# Mutants of a minibinder against a Bacillales phage protein

The target is a phage protein from Bacillales.

Target sequence: MSKMAIKISTNGPFSKCVVPLRKYTGLGITDIKNKIENKEFFAETDANDIDEMENLKGLVDNLLKLGAEVKIFDSDEYGEGIFDYQEISYDEFINNIDRLKEIMEELQDYNDALSDEV

Starting binder sequence: SEEYLEVALRAEPSPAHEAEILRLFAQHDQEVAALRRRYAGAPPSVIKAKEDRLADGLDQQIIQVYKRALQ

Here is the predicted structure of the unmutated complex.
């Protein structure tokens, strides 16, 4: 089981980032400010869910456009829901999404083949 | 919210504009606290819906600050 999460660091554009972060996370503005200041994780995401990963990409891209620094982390579960997050590059993040799209295309082809059986 | 991204991407707010936005955040925190007191005991989903409406109002106020920064 794999998870993705992000950390956000702002040297200036905090006010610009608050709106997309609030809408994405459902967090209050004070909670968002504290998480940024305390360098906490945002947007913990199921790395095997293509829709969730595409949504995370949308958030990351918007934050980057707005001038935020965004660090991206992945992790595998170790036992009782413990995740050991390691930083990955934006390119690695995109490669993960592309790999998910390939897997989903393969699953669709498999499901289509099952639907053709009579 | 799409309007927000459009103006926020283009705006170069001054320190005075940023101070105004910080005051809007502080005012919003007071409004949320007052809302939670007024509706104490209501279902969490009802409180969340009311908080979302306050937050949408704040979004519009911030958009107006950024539009002035574009002038």
């Amino acid at each position: 089981m794999s998870k993705m999460a992000i950390k956000i660091s702002t040297n200036g554009p905090f006010s610009k980032c608050v709106v997309p972060l609030r809408k994405y996370t459902g967090l209050g503005i004070t909670d968002i400010k504290n998480k940024i200041e305390n360098k906490e994780f945002f947007a913990e995401t199921d790395a095997n869910d293509i829709d969730e990963m595409e949504n995370l990409k949308g958030l990351v891209d918007n934050l980057l456009k707005l001038g935020a620094e965004v660090k991206i982390f992945d992790s595998d579960e170790y036992g009782e829901g413990i995740f050991d997050y390691q930083e990955i590059s934006y390119d690695e993040f995109i490669n993960n999404i592309d790999r998910l799209k390939e897997i989903m295309e393969e699953l669709q082809d498999y499901n289509d083949a099952l639907s053709d059986e009579v | 919210s799409e309007e927000y991204l459009e103006v926020a991407l283009r705006a170069e707010p001054s320190p005075a504009h940023e101070a105004e936005i910080l005051r809007l955040f502080a005012q919003h925190d007071q409004e949320v606290a007052a809302l939670r007191r007024r509706y104490a005991g209501a279902p969490p989903s009802v409180i969340k819906a009311k908080e979302d409406r306050l937050a949408d109002g704040l979004d519009q106020q911030i958009i107006q600050v950024y539009k002035r920064a574009l002038q």

All structures and effects described here are computed predictions, and none rests on a binding measurement.

## Val7Ala/His17Gln

Neither Val7 in binder helix 1 nor His17 in helix 2 contacts the target consistently. The prediction flags Val7Ala/His17Gln for a possible large loss of affinity relative to the starting design. No reliable bound arrangement emerges, and the original contacts do not explain why.

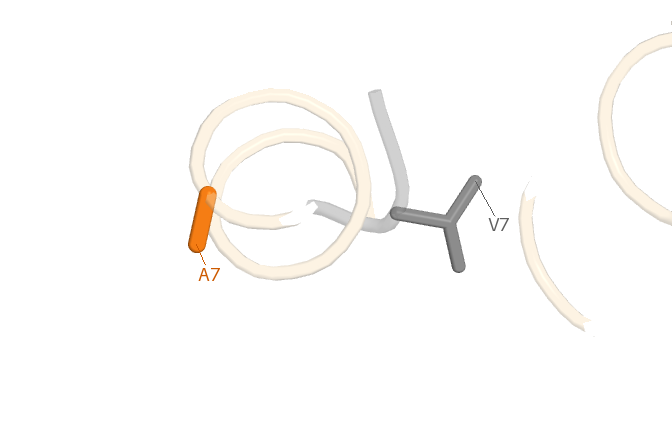
Val7Ala overlaid on the earlier pose, with the old side chain gray and the new one orange; target residues, blue in close-ups, are too distant to appear. Dashes in these pictures mark polar contacts in a single prediction; the text goes by what most predictions agree on, which may be fewer bonds.

## Leu9Ser/Lys48Arg

Binder Leu9 (helix 1) rests against target Lys65 and Leu66, while Lys48 (helix 3) has no regular partner. The mutant is predicted to bind better and becomes the current lead. Ser9 retains target Lys65, binder Tyr4 picks up target Leu66, and Arg48 remains unengaged. A smaller residue 9 may let helix 1 settle differently, although neither mutation is isolated.

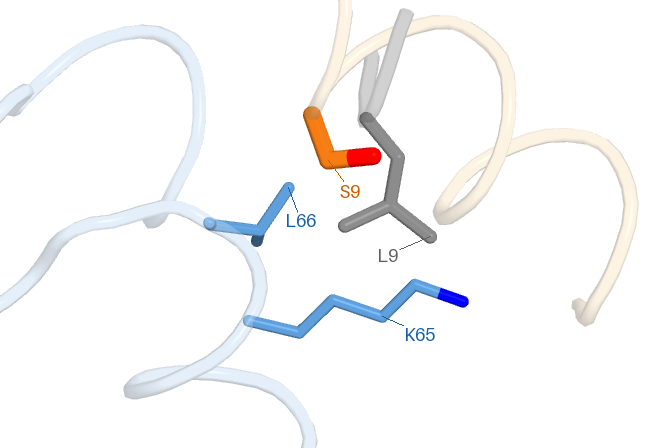
Leu9Ser with target Lys65 and Leu66.

## Ile62Val/Tyr66Gln

In binder helix 3, Ile62 grazes target Val19 and Tyr66 lies against target Lys16. Predicted binding trails that of the current lead. Val62 loses its contact and Gln66 only brushes the lysine, suggesting that the smaller side chains bury less nonpolar surface.

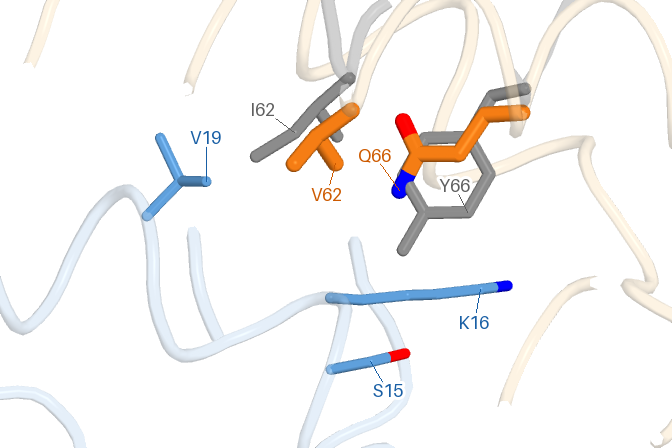
Tyr66Gln and Ile62Val with target Ser15, Lys16 and Val19.

## Glu6Tyr/Ser9Leu/Asp59Trp

Binder Glu6 forms a salt bridge with target Lys65, which Ser9 also touches, and binder Asp59 (helix 3) pairs with target Arg22 and Lys23. The mutant is expected to be a large setback. It cannot be placed reliably, perhaps because aromatic rings replace acids that complement basic target residues.

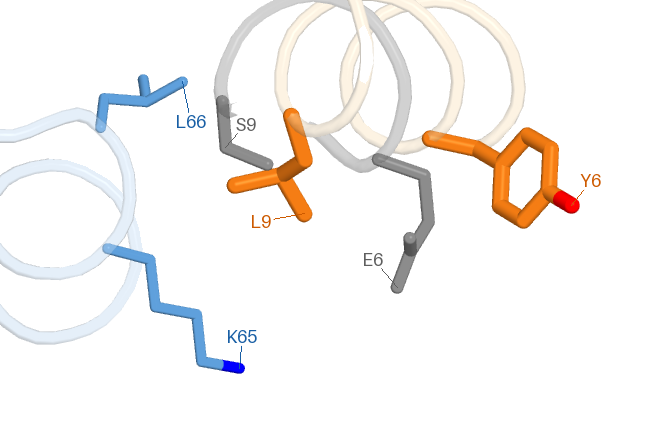
Ser9Leu and Glu6Tyr with target Lys65 and Leu66.

## Ala8Tyr/Ala11Asn/Asp56Tyr

Binder Ala8 (helix 1) and Ala11 (the following loop) hydrogen-bond through their backbones to target Lys16; Asp56 (helix 3) has no lasting contact. This mutant is predicted to bind far worse than the current lead. Its binding mode is unresolved. Larger side chains may crowd the lysine, but the individual effects cannot be separated.

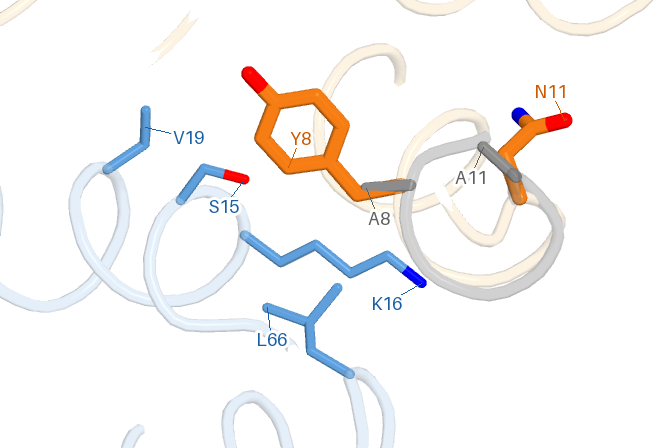
Ala8Tyr and Ala11Asn with target Ser15, Lys16, Val19 and Leu66.

## Arg37Lys/Arg53Glu/Ala55Phe

Binder Ala55 (helix 3) skims target Arg22, whereas Arg37 (helix 2) and Arg53 (helix 3) are unengaged. The computed verdict is neutral, and the current lead stands. Phe55 covers target Val19, Arg22 and Lys23, but binder Asp59 loses its salt bridges, so added packing may be offset by lost charge pairing.

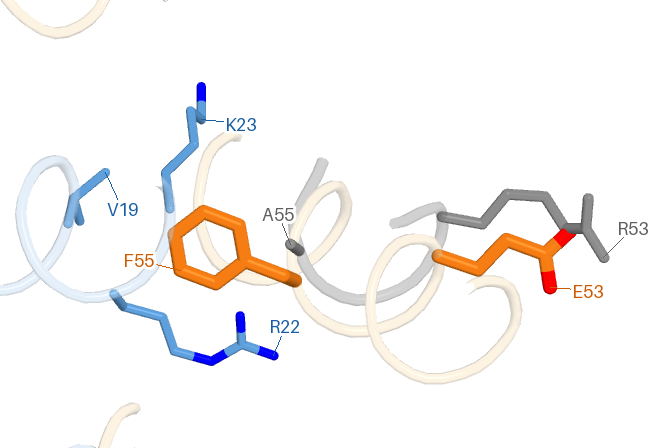
Ala55Phe and Arg53Glu with target Val19, Arg22 and Lys23.

## Asp29Asn

Binder Asp29 (helix 2) leans on target Ile29 and hydrogen-bonds to its backbone. The prediction flags a possible affinity gain, making Asp29Asn the current lead. Asn29 only brushes target Ile29 and Thr30, so the contacts do not explain the gain. A neutral amide may cost less than a charge to bury beside isoleucine.

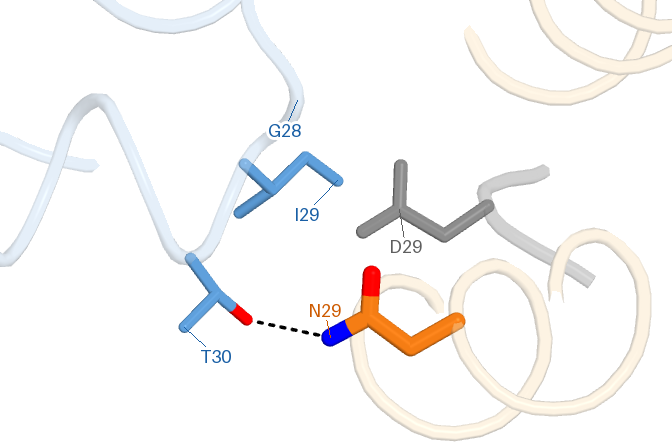
Asp29Asn with target Gly28, Ile29 and Thr30.

## Leu5Ala/Ala8Leu/Glu18Leu

Binder Leu5 (helix 1) sits against target Asn62 and Leu66, the Ala8 backbone bonds to target Lys16, and Glu18 (helix 2) hydrogen-bonds to target Ser15. The mutant is dropped, with far weaker predicted binding. No dependable complex results. Reduced packing at position 5, crowding at 8 and loss of a hydrogen-bond acceptor at 18 could all contribute.

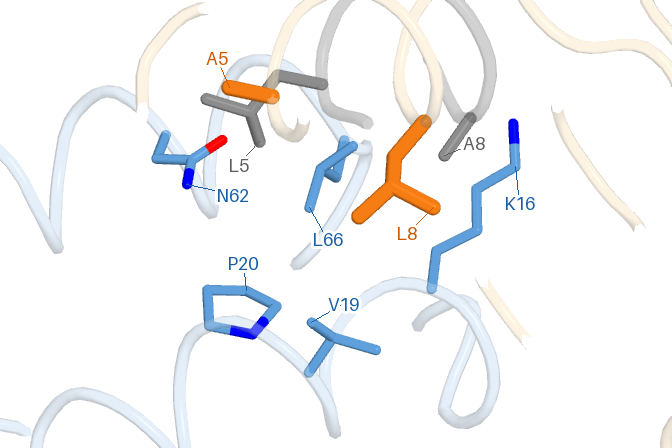
Ala8Leu and Leu5Ala with target Lys16, Val19, Pro20, Asn62 and Leu66.

## His17Gln/Asp59Glu

Binder His17 is unengaged, while Asp59 touches target Val19 and pairs with target Arg22 and Lys23. Predicted binding resembles that of the current lead, which is retained. Glu59 keeps the valine contact and the lysine bridge but loses the arginine, and binder Tyr66 loses its bond to the target Lys16 backbone. Either acid appears acceptable here.

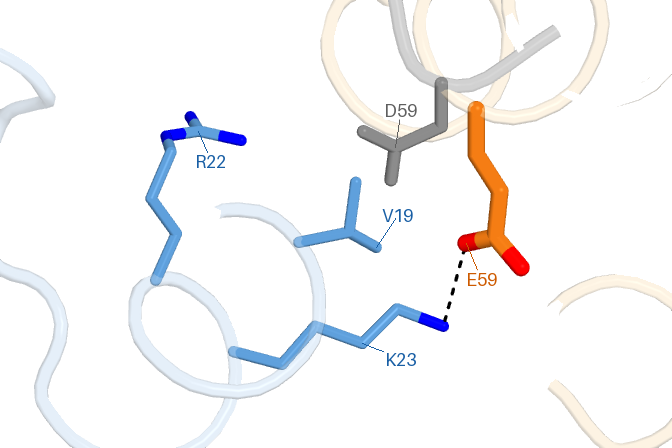
Asp59Glu with target Val19, Arg22 and Lys23.

## Ser1Ala/Ser9Tyr/Ile62Val

The binder's terminal Ser1 grazes target Lys23, Ser9 meets target Lys65, and Ile62 just reaches target Val19. The combination is a likely setback for predicted binding. Ala1 and Tyr9 keep the same partners, whereas Val62 again loses contact. Both Ile62Val mutants fare worse, suggesting that reach matters here, although neither isolates it.

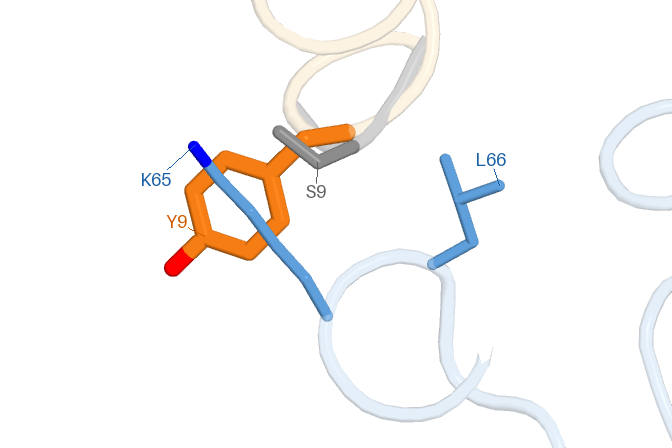
Ser9Tyr with target Lys65 and Leu66.

## Asp59Glu/Ile62Leu

Binder Asp59 bridges to target Arg22 and Lys23 and lies against target Val19, which Ile62 touches lightly. This mutant is predicted to bind better and becomes the current lead. Glu59 again gives up the arginine, Leu62 still only grazes the valine, binder Ser9 gains target Leu66, and binder Tyr66 loses its backbone partner. Since His17Gln/Asp59Glu is neutral, leucine's shape may be responsible, though its contacts offer little explanation.

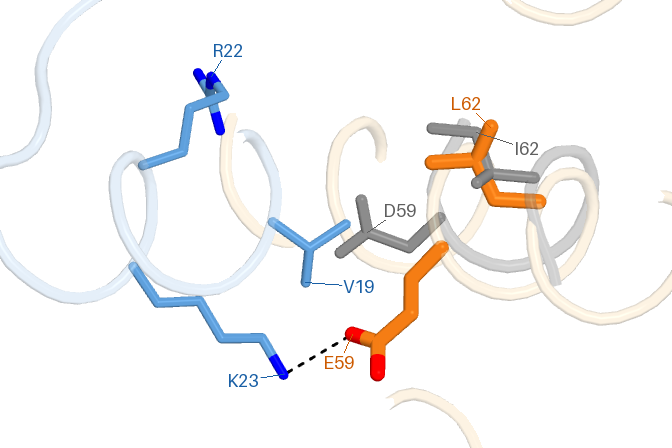
Asp59Glu and Ile62Leu with target Val19, Arg22 and Lys23.

## Leu22Lys/Phe25Val/Asn29Gly

In binder helix 2, Phe25 covers target Ser15, Val18 and Ile29. On either side, Leu22 brushes target Ser15 and Asn29 brushes target Ile29 and Thr30. The computed verdict is a large loss. Val25 scarcely reaches target Ile29, Lys22 and Gly29 disengage, and binder Glu18 loses its hydrogen bond. New contacts from binder Tyr4 and His28 apparently cannot replace this packing.

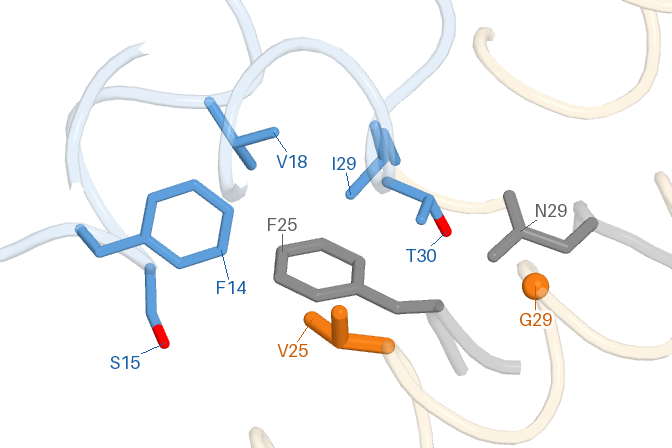
Phe25Val and Asn29Gly with target Phe14, Ser15, Val18, Ile29 and Thr30.

## Ala8Leu/Phe25Ser

Binder Ala8 bonds through its backbone to target Lys16, and Phe25 spans target Ser15, Val18 and Ile29. The prediction flags a possible large affinity loss. Leu8 keeps the bond and adds contact with the lysine, Ser25 retains only target Ile29, and binder Tyr4 and Ser9 leave target Leu66. Despite gains elsewhere, serine probably leaves a nonpolar patch poorly covered.

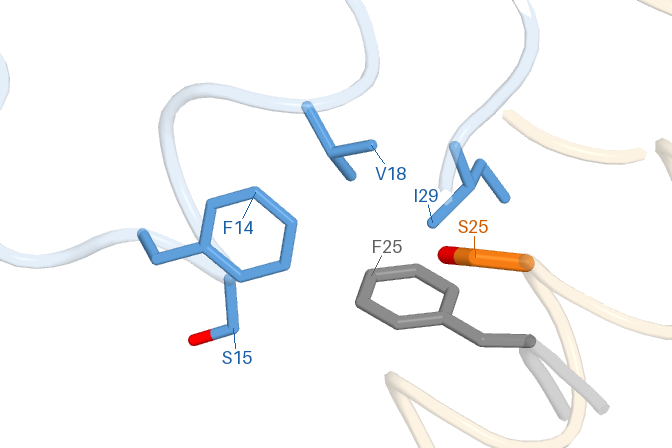
Phe25Ser with target Phe14, Ser15, Val18 and Ile29.

## His17Gln

Binder His17 has no persistent target partner. His17Gln brings neither gain nor loss in predicted binding and is not adopted. Gln17 is equally unengaged; elsewhere, binder His28 gains target Ile29, Tyr4 loses target Leu66 and Glu18 loses target Ser15. This neutrality points to Val7Ala as the likelier liability in Val7Ala/His17Gln, perhaps through the binder's own fold.

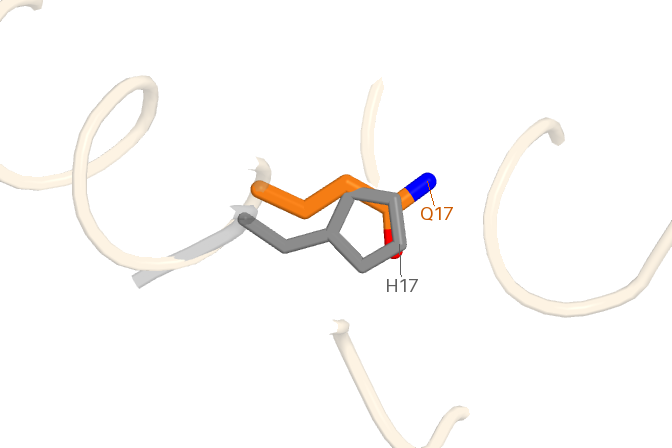
His17Gln, with no target residue near enough to draw.

## Ala8Leu

Binder Ala8 engages target Lys16 through a backbone hydrogen bond. Predicted binding by Ala8Leu falls below that of the current lead. Leu8 preserves the bond and presses against the lysine, and other contacts appear, but binder Ser9 loses target Leu66. The extra bulk may displace helix 1, so additional contacts need not mean a better fit.

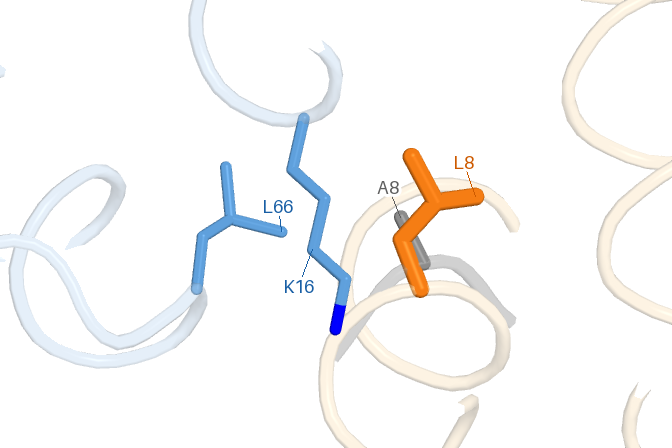
Ala8Leu with target Lys16 and Leu66.

## His28Gln/Leu58Phe/Tyr66Phe

Binder His28 (helix 2) skims target Arg22 and Ile29, Leu58 (helix 3) skims the same isoleucine, and Tyr66 rests on target Lys16. The mutant is expected to be a large setback. Gln28 disengages, Phe58 grazes target Val19 and Ile29, and Phe66 stays on the lysine. These modest changes do not account for the size of the loss.

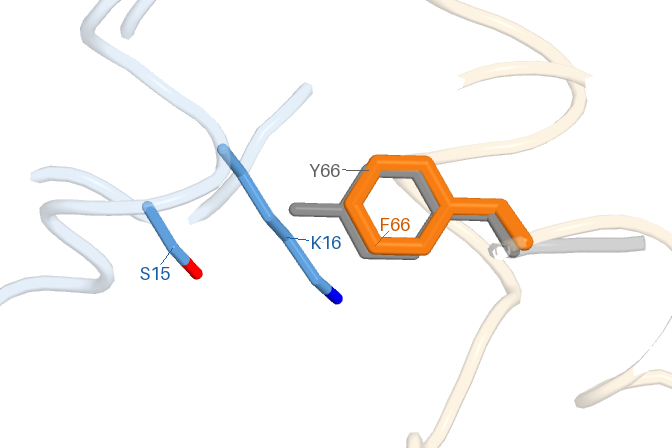
Tyr66Phe with target Ser15 and Lys16.

## Tyr4Trp/Leu5His/Leu22His

Binder Tyr4 (helix 1) bonds to the target Lys16 backbone and contacts target Val19 and Leu66. Binder Leu5 lies on target Asn62 and Leu66, and Leu22 grazes target Ser15. The mutant is predicted to bind worse. Trp4 keeps the backbone bond, His5 bonds to target Asn62 and meets target Lys65, and His22 disengages. Binder positions 4, 5 and 9 all lose target Leu66, a plausible hydrophobic cost.

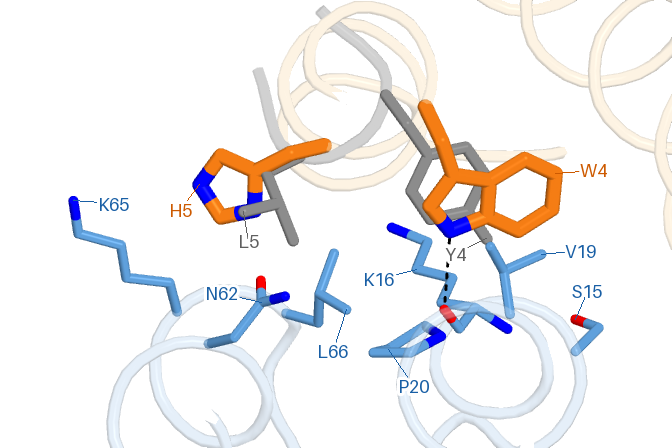
Tyr4Trp and Leu5His with target Ser15, Lys16, Val19, Pro20, Asn62, Lys65 and Leu66.

## Ser9Ala/Leu22Gln/Ala55Phe

Binder Ser9 contacts target Lys65 and Leu66, while Leu22 and Ala55 lightly touch target Ser15 and Arg22, respectively. The computed verdict is a gain, and the mutant becomes the current lead. Ala9 retains target Lys65, Gln22 hydrogen-bonds to target Ser15, and Phe55 covers target Val18, Val19 and Arg22. Binder Asp52 now pairs with that arginine, so Phe55 may be adding packing without its earlier electrostatic cost. No mutation can be credited alone.

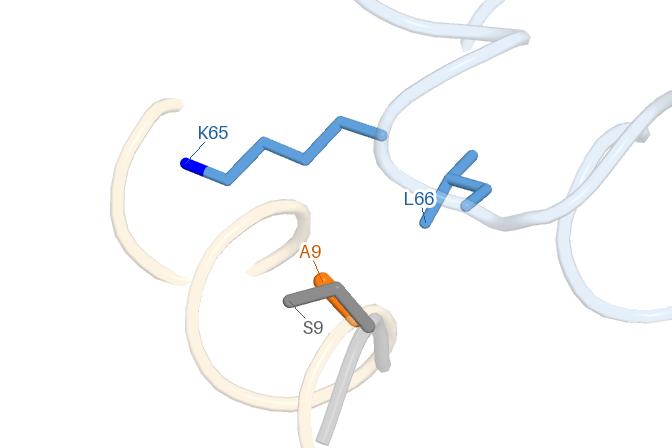
Ser9Ala with target Lys65 and Leu66.

## Leu9Ala/Leu22Gln/Asp29Asn/Lys48Arg/Ala55Phe/Asp59Glu/Ile62Leu

These accumulated mutations define the best design overall, which has a confidently modelled interface and is predicted to bind far better than the start.

Final binder sequence: SEEYLEVAARAEPSPAHEAEIQRLFAQHNQEVAALRRRYAGAPPSVIRAKEDRLFDGLEQQLIQVYKRALQ

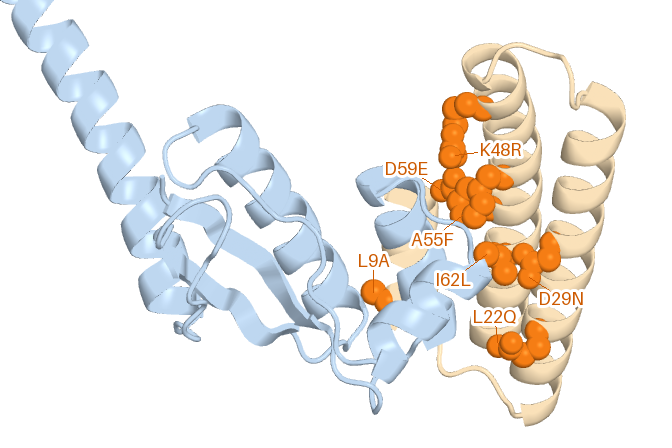
The final complex, with the target pale blue, the binder pale orange and side chains that differ from the start as orange spheres.

The predictions favor a binder that surrounds target Lys16 with Tyr4, Pro13, Tyr66 and the backbones of Ala8 and Ala11. Nonpolar target surface calls for hydrophobic cover: binder Leu5 on target Leu66, Phe25 on target Val18 and Ile29, and Phe55 on target Val18 and Val19. Polar partners complete the interface, with binder Glu18 and Gln22 at target Ser15, neutral Asn29 at target Thr30, and the acids Asp52 and Glu59 at target Arg22 and Lys23. The better designs also carry a small residue at binder position 9 and leucine at 62.

The predictions disfavor bulk at binder position 8. Less directly, because the mutations occur in combination, they argue against shrinking Val7, Phe25 or residue 62, replacing Leu5 or Tyr66, and removing the acids that face the target's basic residues.